Design review of a minibinder against bacterial ribonuclease P protein

The binder covers a surface of the bacterial ribonuclease P protein component where a beta sheet meets the neighbouring helices and loops. Aromatic and aliphatic side chains line this face, with lysines and an arginine around them. Nothing here has been tested at the bench: all structures and effects on binding are computed.

Target sequence: MRFITSTREFQSIYQNYTKFSGNLFIYLIENNSSEEEFAVGIVTSKKVGKAVRRNKIKRRVKSFFRENRAQISAKGKMIIIAKPAAADADWQEIKKELHDFLEKIKTK

Starting binder, a helical protein of 75 residues: QDKKYTKEEIAEIFLKDMGDDEETREEAESFLDKMLAEFGESVLSERYLGALIVMFVSDSPKEVQIALDYLKSLQ

The two are predicted to dock like this:
């Protein structure tokens, strides 16, 4: 798995994606991706508040994917957008939603 | 198929994601008015919704510009 930061990869997702919305995050999943690895870009909402809070949620999401990389069987590119609610959520709530989402996209 | 949205429908999507308060509603409406002025009604579609969401939501000027440049490339 890897993290996306490039203009080209963000724009590739905008061209053809499927949107899912959870309680804490929005997911934009590239359709028909040729990416052989799980790749994720992380966007934080401006409504989360100060930079310290925004950096904290971004760090938590990155930590989740790093800690679970061996269990991620999904392939392709996506953007995950942290909603304001994610900044106020417990770490266990964040992990549960992200885990449930990874299980959802793993099927079929 | 590329579903067409009204301005109000996209604003509601933003409010569900960002919180439904008067300030956020006004920001969503102002943002969408600007997008309509720059790109026309075709911008209000499922095809462009992802870029619009990132432009409205993101705390990063770089991420906003990436999404804006994408919309401009479709002109």
């Amino acid at each position: 798995m890897r993290f996306i930061t490039s203009t080209r990869e963000f724009q590739s997702i905008y061209q053809n994606y499927t949107k899912f919305s959870g309680n804490l995050f929005i997911y934009l999943i590239e359709n028909n991706s040729s990416e052989e690895e799980f790749a994720v870009g992380i966007v934080t909402s401006k409504k989360v508040g100060k930079a310290v809070r925004r950096n904290k949620i971004k760090r938590r999401v990155k930590s989740f994917f790093r800690e679970n990389r061996a269990q991620i069987s999904a392939k392709g590119k996506m953007i995950i957008i942290a909603k304001p609610a994610a900044a106020d959520a417990d770490w266990q709530e964040i992990k549960k939603e992200l885990h449930d989402f990874l299980e959802k996209i793993k099927t079929k | 198929q590329d579903k067409k949205y009204t301005k109000e429908e996209i604003a509601e999507i933003f409010l569900k994601d960002m919180g439904d308060d008067e300030e956020t509603r006004e920001e969503a409406e102002s943002f969408l008015d600007k997008m309509l002025a720059e790109f026309g009604e075709s911008v209000l579609s499922e095809r462009y919704l992802g870029a619009l969401i990132v432009m409205f939501v993101s705390d990063s000027p770089k991420e906003v510009q990436i999404a804006l440049d994408y919309l401009k490339s479709l002109q």

At the outset, the binder's first two helices meet the target around Lys83 and Lys47. Helix 3 runs past target Tyr14, Tyr17 and Lys19 to Lys46, the following loop pairs with target Thr44, and helix 4 lies along the target helix bearing Thr7, Gln11 and Tyr14. Each variant is made from the best design so far and compared with it.

The binder with Ile66 to Ser should bind less tightly than the starting design. In helix 4, Ile66 rests against target Thr7 and Gln11. Serine keeps the Thr7 contact and the backbone hydrogen bond to Gln11, but trades packing against Gln11 for a side-chain hydrogen bond, while binder Val57 loses touch with target Ser45. The polar bond apparently does not repay the lost nonpolar surface.

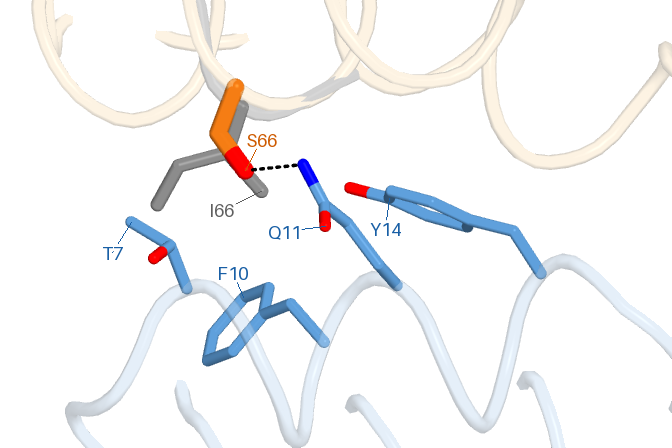
Ile66 to Ser beside target Thr7, Phe10, Gln11 and Tyr14, with the old side chain gray, the new one orange and target residues blue. Throughout, dashed lines are the polar contacts of just the one model drawn; some don't hold up in repeat predictions, and the text doesn't count them.

Once Lys16 to Val and Asp17 to Glu are introduced in helix 1, the predicted interaction stays about the same. Lys16 only grazes target Lys83, and valine makes no lasting contact. Glu17 keeps the aspartate's hydrogen bond to target Ser21, its packing against Ile26 and Lys83 and its salt bridge to Lys83, and adds a bridge to Lys19. The pair brings no net gain and is not kept.

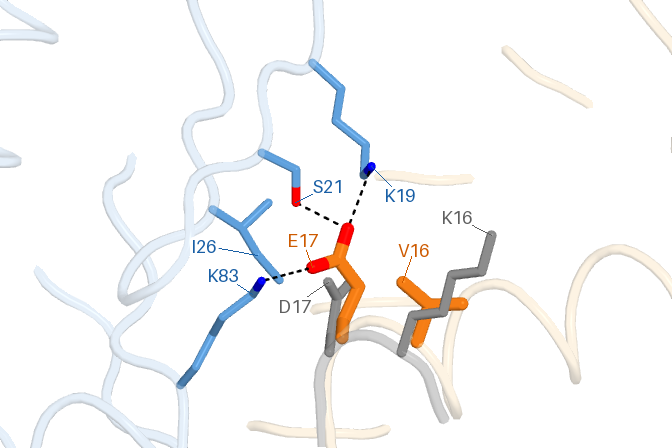
Lys16 to Val and Asp17 to Glu, with target Lys19, Ser21, Ile26 and Lys83.

The model says Leu49 to Val with Val54 to Arg greatly weakens the interface. Both sit in helix 3, where Leu49 brushes target Tyr17 and Lys19 and Val54 lies against target Tyr14. The variant cannot be placed reliably, so its contacts are unknown. A long, charged arginine plausibly fits badly in the valine's nonpolar surroundings, though either swap could contribute.

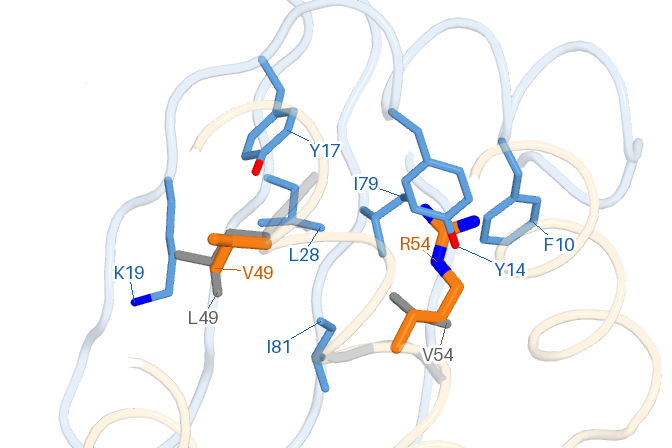
Leu49 to Val and Val54 to Arg laid onto the earlier design's pose, near target Phe10, Tyr14, Tyr17 and Lys19.

With Glu63 to Asp, the binder should hold the target about as well as before. This helix 4 glutamate lightly touches target Ile42, Val43 and Lys58, and aspartate is similarly loose beside Tyr14, Ile42 and Val43. Neither acid seems to contribute much, and the swap is set aside.

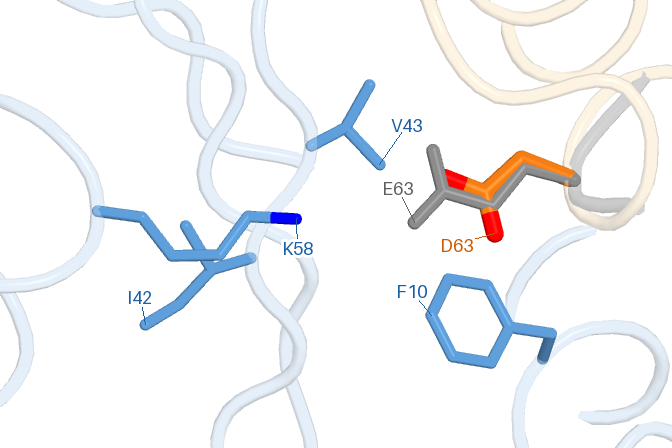
Glu63 to Asp, with target Phe10, Ile42, Val43 and Lys58.

Once Gly50 to Arg and Phe56 to Ile are made in helix 3, the predicted interaction weakens sharply. The original residues hydrogen bond through their backbones, Gly50 to target Tyr17 and Phe56 to target Lys46, and the variant has no dependable bound arrangement. Glycine may allow a close approach to the target strand that arginine blocks, but its part cannot be separated from that of Phe56.

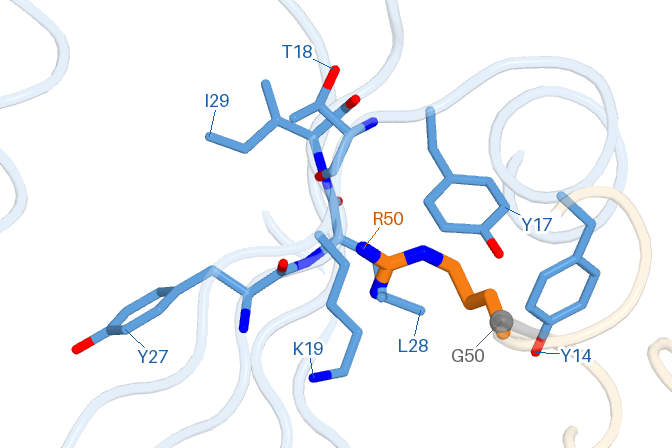
Gly50 to Arg laid onto the earlier design's pose, near target Tyr14, Tyr17, Lys19 and Leu28.

According to the model, Glu23 to His leaves the interface about as strong as it was. Glu23, in helix 2, only skims target Lys47, and histidine finds no regular partner. The position looks peripheral, which would explain why its charge is dispensable. The starting design remains the best so far.

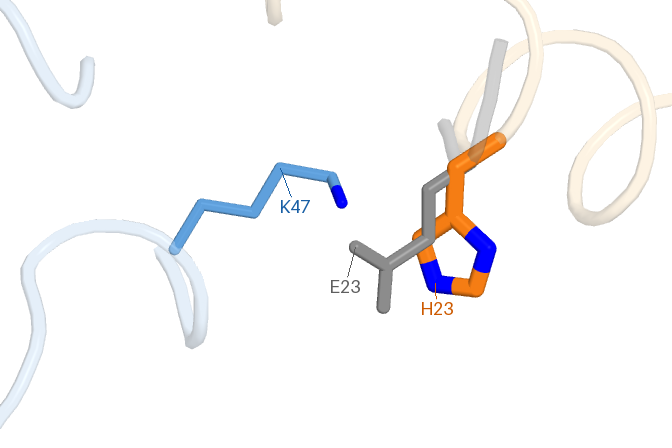
Glu23 to His, with target Lys47.

The binder with Val54 to Glu should bind far less tightly. Valine's packing against target Tyr14 gives way to a complex too uncertain to read. Burying a carboxylate among nonpolar side chains costs it its water, which is the likely trouble. This swap stands alone, so it shows that position 54 is sensitive and supports the suspicion about arginine there.

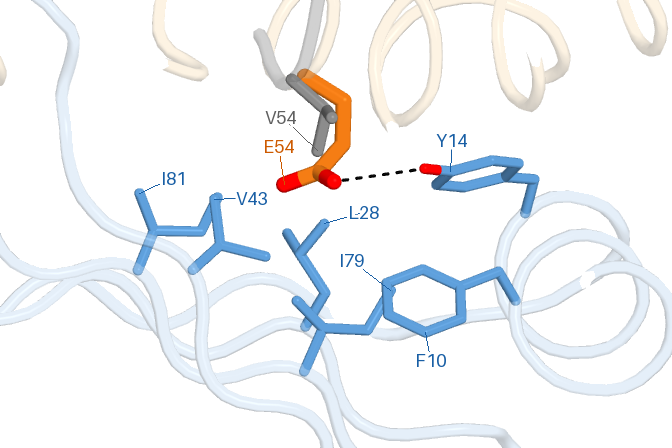
Val54 to Glu, with target Phe10, Tyr14, Leu28, Val43, Ile79 and Ile81.

Once Tyr70 to Leu is introduced in helix 4, the computed interaction becomes much weaker. Leucine touches the same target residues as tyrosine: Gln11, Tyr14 and Gln15. Elsewhere, packing is lost between binder Ala51 and target Tyr14 and between binder Asp59 and target Thr44, while binder Glu63 settles against target Val43. The broad aromatic ring may seat the whole binder in a way that leucine cannot.

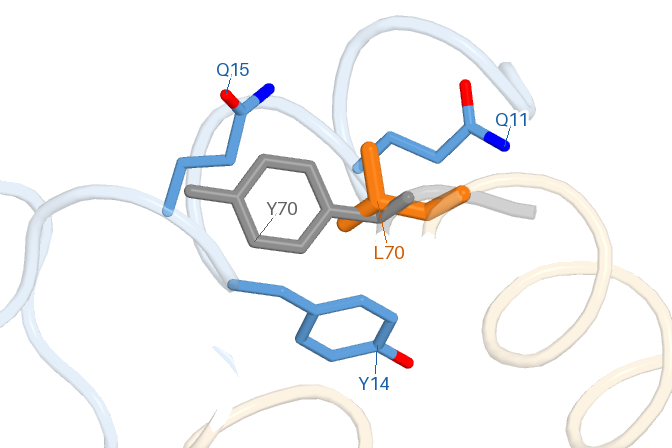
Tyr70 to Leu, with target Gln11, Tyr14 and Gln15.

The model says Ile66 to Val weakens the interface. Valine preserves the packing against target Thr7 and Gln11 and the backbone hydrogen bond to Gln11, so the contacts do not explain the drop. Being a carbon smaller, it may fill the same space less completely.

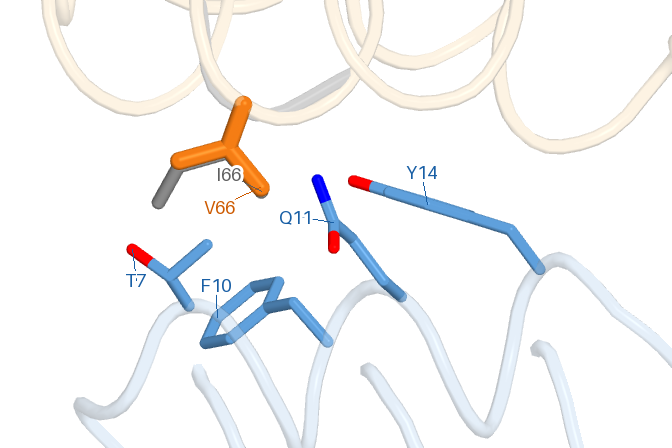
Ile66 to Val, with target Thr7, Phe10, Gln11 and Tyr14.

With Ser58 to Gln, the binder is expected to bind much more weakly. Ser58 lies in the loop after helix 3, in glancing contact with target Val43, Thr44 and Lys46, and the glutamine variant yields no trustworthy placement. The binder's flanking Val57 and Asp59 both hydrogen bond to the target backbone, so a larger side chain between them may disturb that pairing or the shape of the loop.

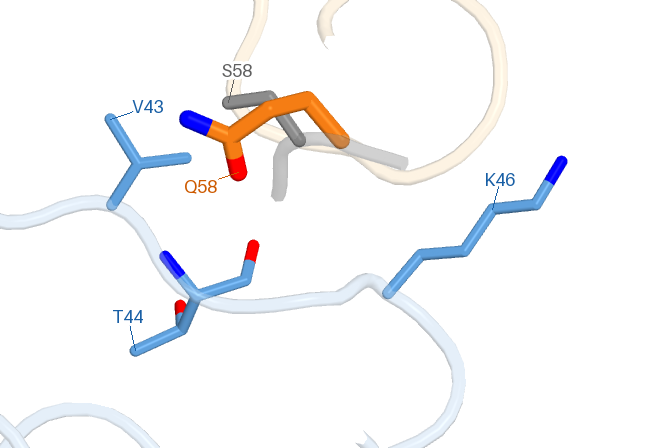
Ser58 to Gln, with target Val43, Thr44 and Lys46.

Once Glu63 to Gln is introduced, the predicted interaction strengthens. Where glutamate hardly engages the target, glutamine hydrogen bonds to the backbone of Ile42 and packs against Val43. An amide can donate a hydrogen bond and is easier to bury than a carboxylate, which would also explain why exchanging one acid for another changes little. This variant becomes the best design so far, and Gln63 is carried forward.

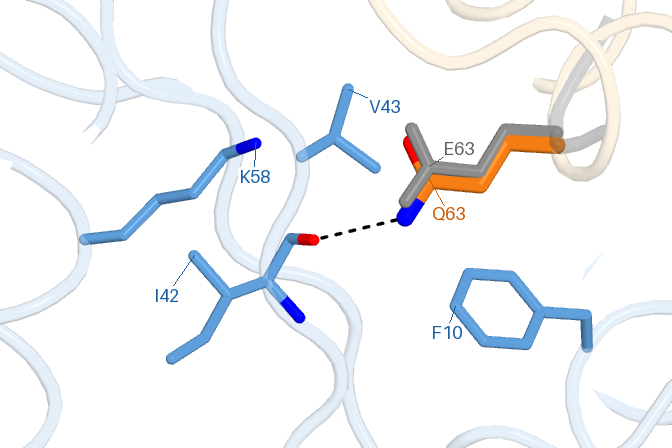
Glu63 to Gln, with target Phe10, Ile42, Val43 and Lys58.

The binder with Ile66 to Leu should bind far less tightly than the Gln63 design. Leucine still meets target Thr7 but loses both the packing and the backbone hydrogen bond with Gln11. Binder Tyr70 also comes away from Gln11, and binder Met18 shifts from target Lys83 to Lys47. Leucine matches isoleucine in size, so with serine and valine also falling short, the site appears to need both isoleucine's bulk and its branching.

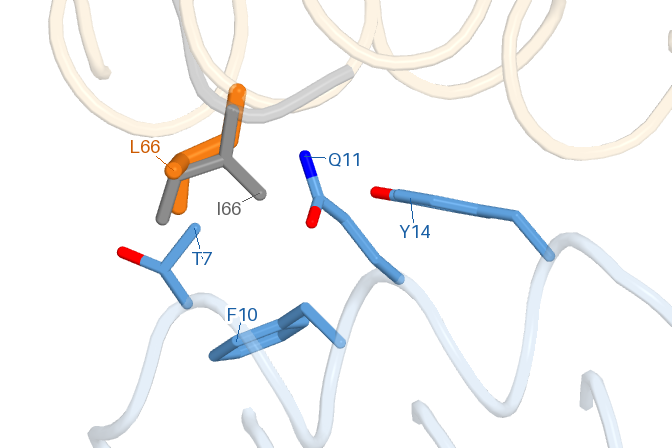
Ile66 to Leu, with target Thr7, Phe10, Gln11 and Tyr14.

In the model, Glu46 to Pro with Asp59 to Tyr greatly weakens the interface. In the best design so far, Asp59 forms salt bridges with target Arg54 and Lys58. Tyrosine keeps the backbone pairing with target Thr44 and hydrogen bonds to Arg54, but gives up the bridges and the packing against Thr44. In helix 3, Pro46 lacks the glutamate's backbone hydrogen bond to target Tyr17, and binder Leu49 loses its own. Binder Asp17 and Met18 also stop packing against target Lys83, and new contacts with target Phe10 and Lys47 do not compensate. Either the lost charge or the altered backbone could be responsible.

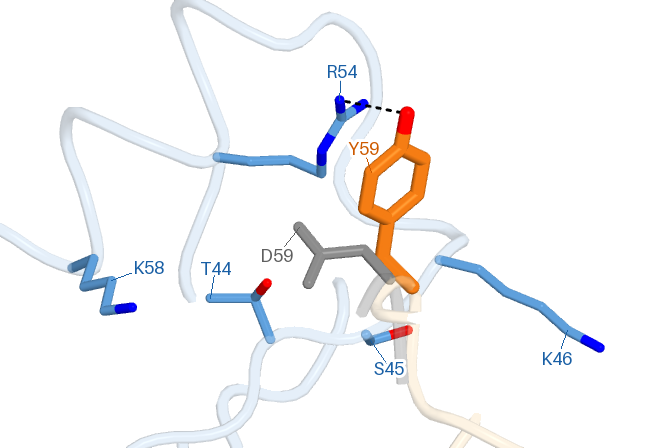
Asp59 to Tyr, with target Thr44, Ser45, Lys46, Arg54 and Lys58.

Once Asp59 to Leu is made on its own, the predicted interaction weakens severely, and no reliable complex emerges. Leucine resembles aspartate in outline but offers no charge to target Arg54 and Lys58. Together with the tyrosine variant, this suggests that the basic patch needs an acidic partner.

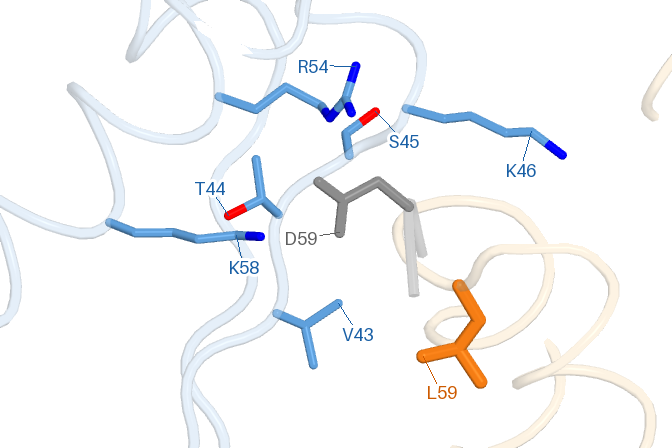
Asp59 to Leu laid onto the earlier design's pose, near target Thr44, Lys46, Arg54 and Lys58.

The model says Glu27 to Gln with Val54 to Met weakens the interface. Neutralising Glu27 in helix 2 removes its salt bridge to target Lys47. Methionine keeps the valine's contacts with target Tyr14 and Val43 and extends to Ile79 and Ile81. Meanwhile binder Met18 moves from target Lys83 and Pro84 to Lys46 and Lys47, and binder Thr24 stops packing against Lys47. The missing bridge, crowding by methionine or both may outweigh the added nonpolar contact.

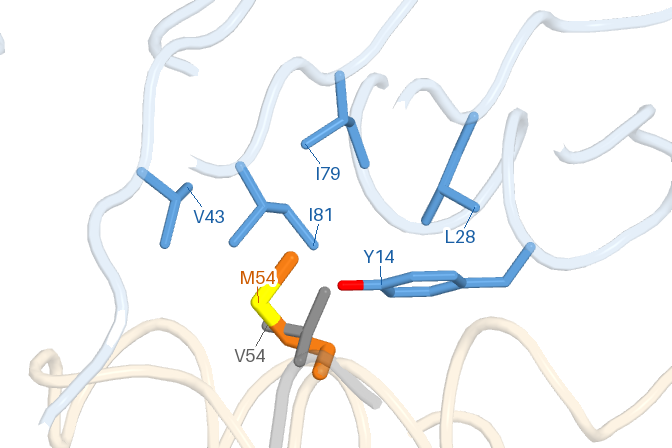
Val54 to Met, with target Tyr14, Leu28, Val43, Ile79 and Ile81.

The binder with Arg47 to Asp should bind less tightly than the best design so far. Arg47, in helix 3, makes only faint contact with target Tyr14 and Tyr17, and aspartate just reaches Tyr14. Binder Leu49 loses its backbone hydrogen bond to target Tyr17, and binder Val57 its packing against target Ser45, so the effect may be indirect, through the seating of the helix.

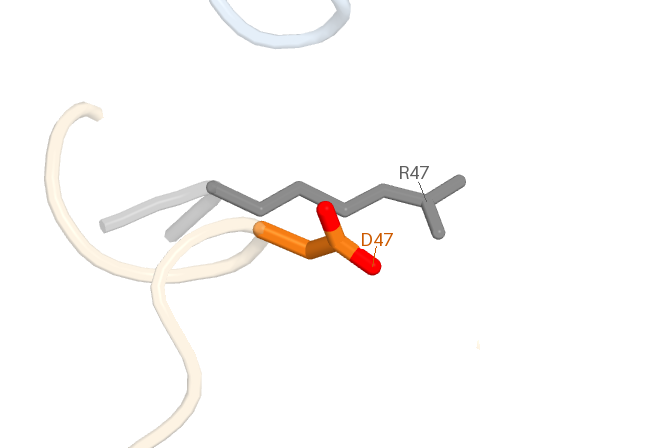
Arg47 to Asp, with no target residue close enough to be drawn.

Once Ile53 to Pro and Phe56 to Gln are introduced, the computed interaction is far weaker. Before the swaps, Ile53 leans on target Lys19 and the Phe56 backbone hydrogen bonds to target Lys46. Afterwards the binder's position is unresolved. Proline inside helix 3 probably distorts it, although losing phenylalanine may matter too, since that residue is also replaced in the Arg50 variant.

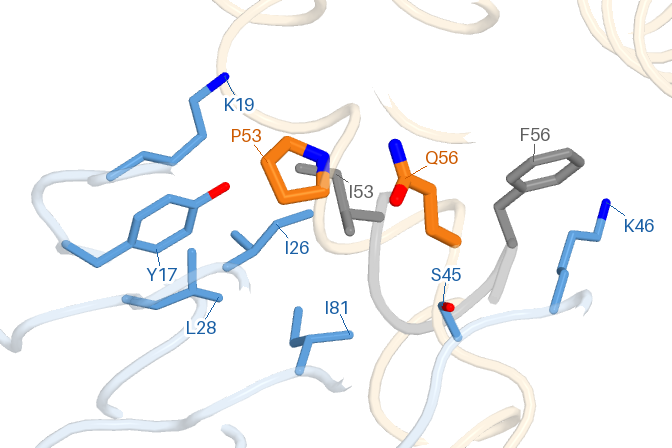
Ile53 to Pro and Phe56 to Gln, near target Tyr17, Lys19, Ser45 and Lys46.

The model says Asp17 to Glu with Met55 to Ala strengthens the interface, and both swaps are kept. Glu17 has the same target partners as Asp17 in the Gln63 design, bridging to Lys19 and Lys83, hydrogen bonding to Ser21 and resting against Ile26 and Lys83. Neither methionine nor alanine at position 55 in helix 3 stays in contact with the target, though binder Gln63 now packs against target Phe10. The contacts at the swapped sites do not explain the gain. Glu17 brings no net benefit alongside Val16 in the earlier variant, and neither of the present swaps is tested alone, so the credit belongs to the pair.

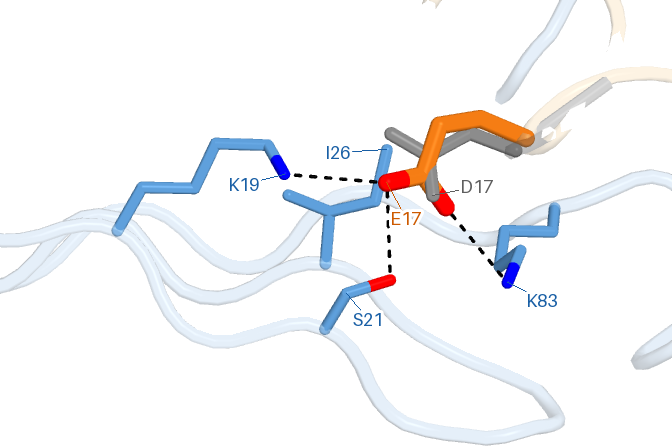
Asp17 to Glu, with target Lys19, Ser21, Ile26 and Lys83.

The best design overall carries Asp17 to Glu, Met55 to Ala and Glu63 to Gln. It is predicted to bind far better than the starting design, and its interface is modelled with confidence.

Final sequence: QDKKYTKEEIAEIFLKEMGDDEETREEAESFLDKMLAEFGESVLSERYLGALIVAFVSDSPKQVQIALDYLKSLQ

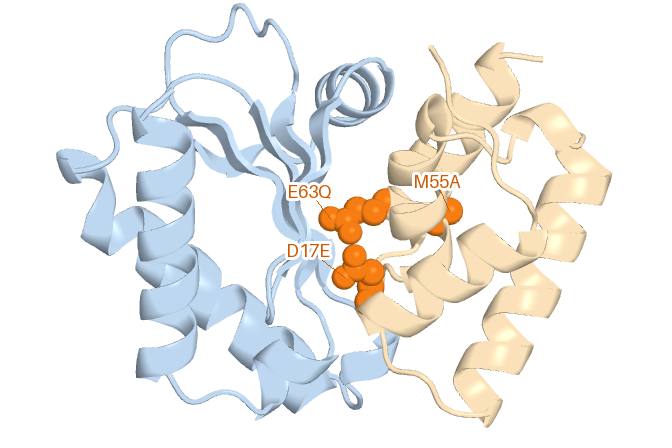
The whole final complex, with the target pale blue, the binder pale orange and the side chains that differ from the start as orange spheres.

For this target, the predictions favor a closely fitted nonpolar centre. That means a compact hydrophobic residue, valine, at binder position 54 against target Tyr14, Val43 and Ile81, with isoleucine at 66 and tyrosine at 70 along the helix bearing target Gln11. At binder position 63 they favor a neutral amide that can bond to the backbone of target Ile42. Around this centre, the favored design sets acids against the target's basic residues: Asp59 at Arg54 and Lys58, which has the clearest support, Glu17 at Lys19 and Lys83, best in combination with Ala55, and Glu27 at Lys47.

The predictions also favor keeping the binder's backbone bonds to target Tyr17, Thr44 and Lys46. On the binder, that argues for retaining Ser58 and Arg47 and, on the weaker evidence of paired swaps, Gly50, Ile53 and Phe56. The changes to avoid are a charge at 54, loss of the acid at 59, a smaller or differently branched side chain at 66, loss of the ring at 70, added bulk at 58 and, probably, proline in helix 3.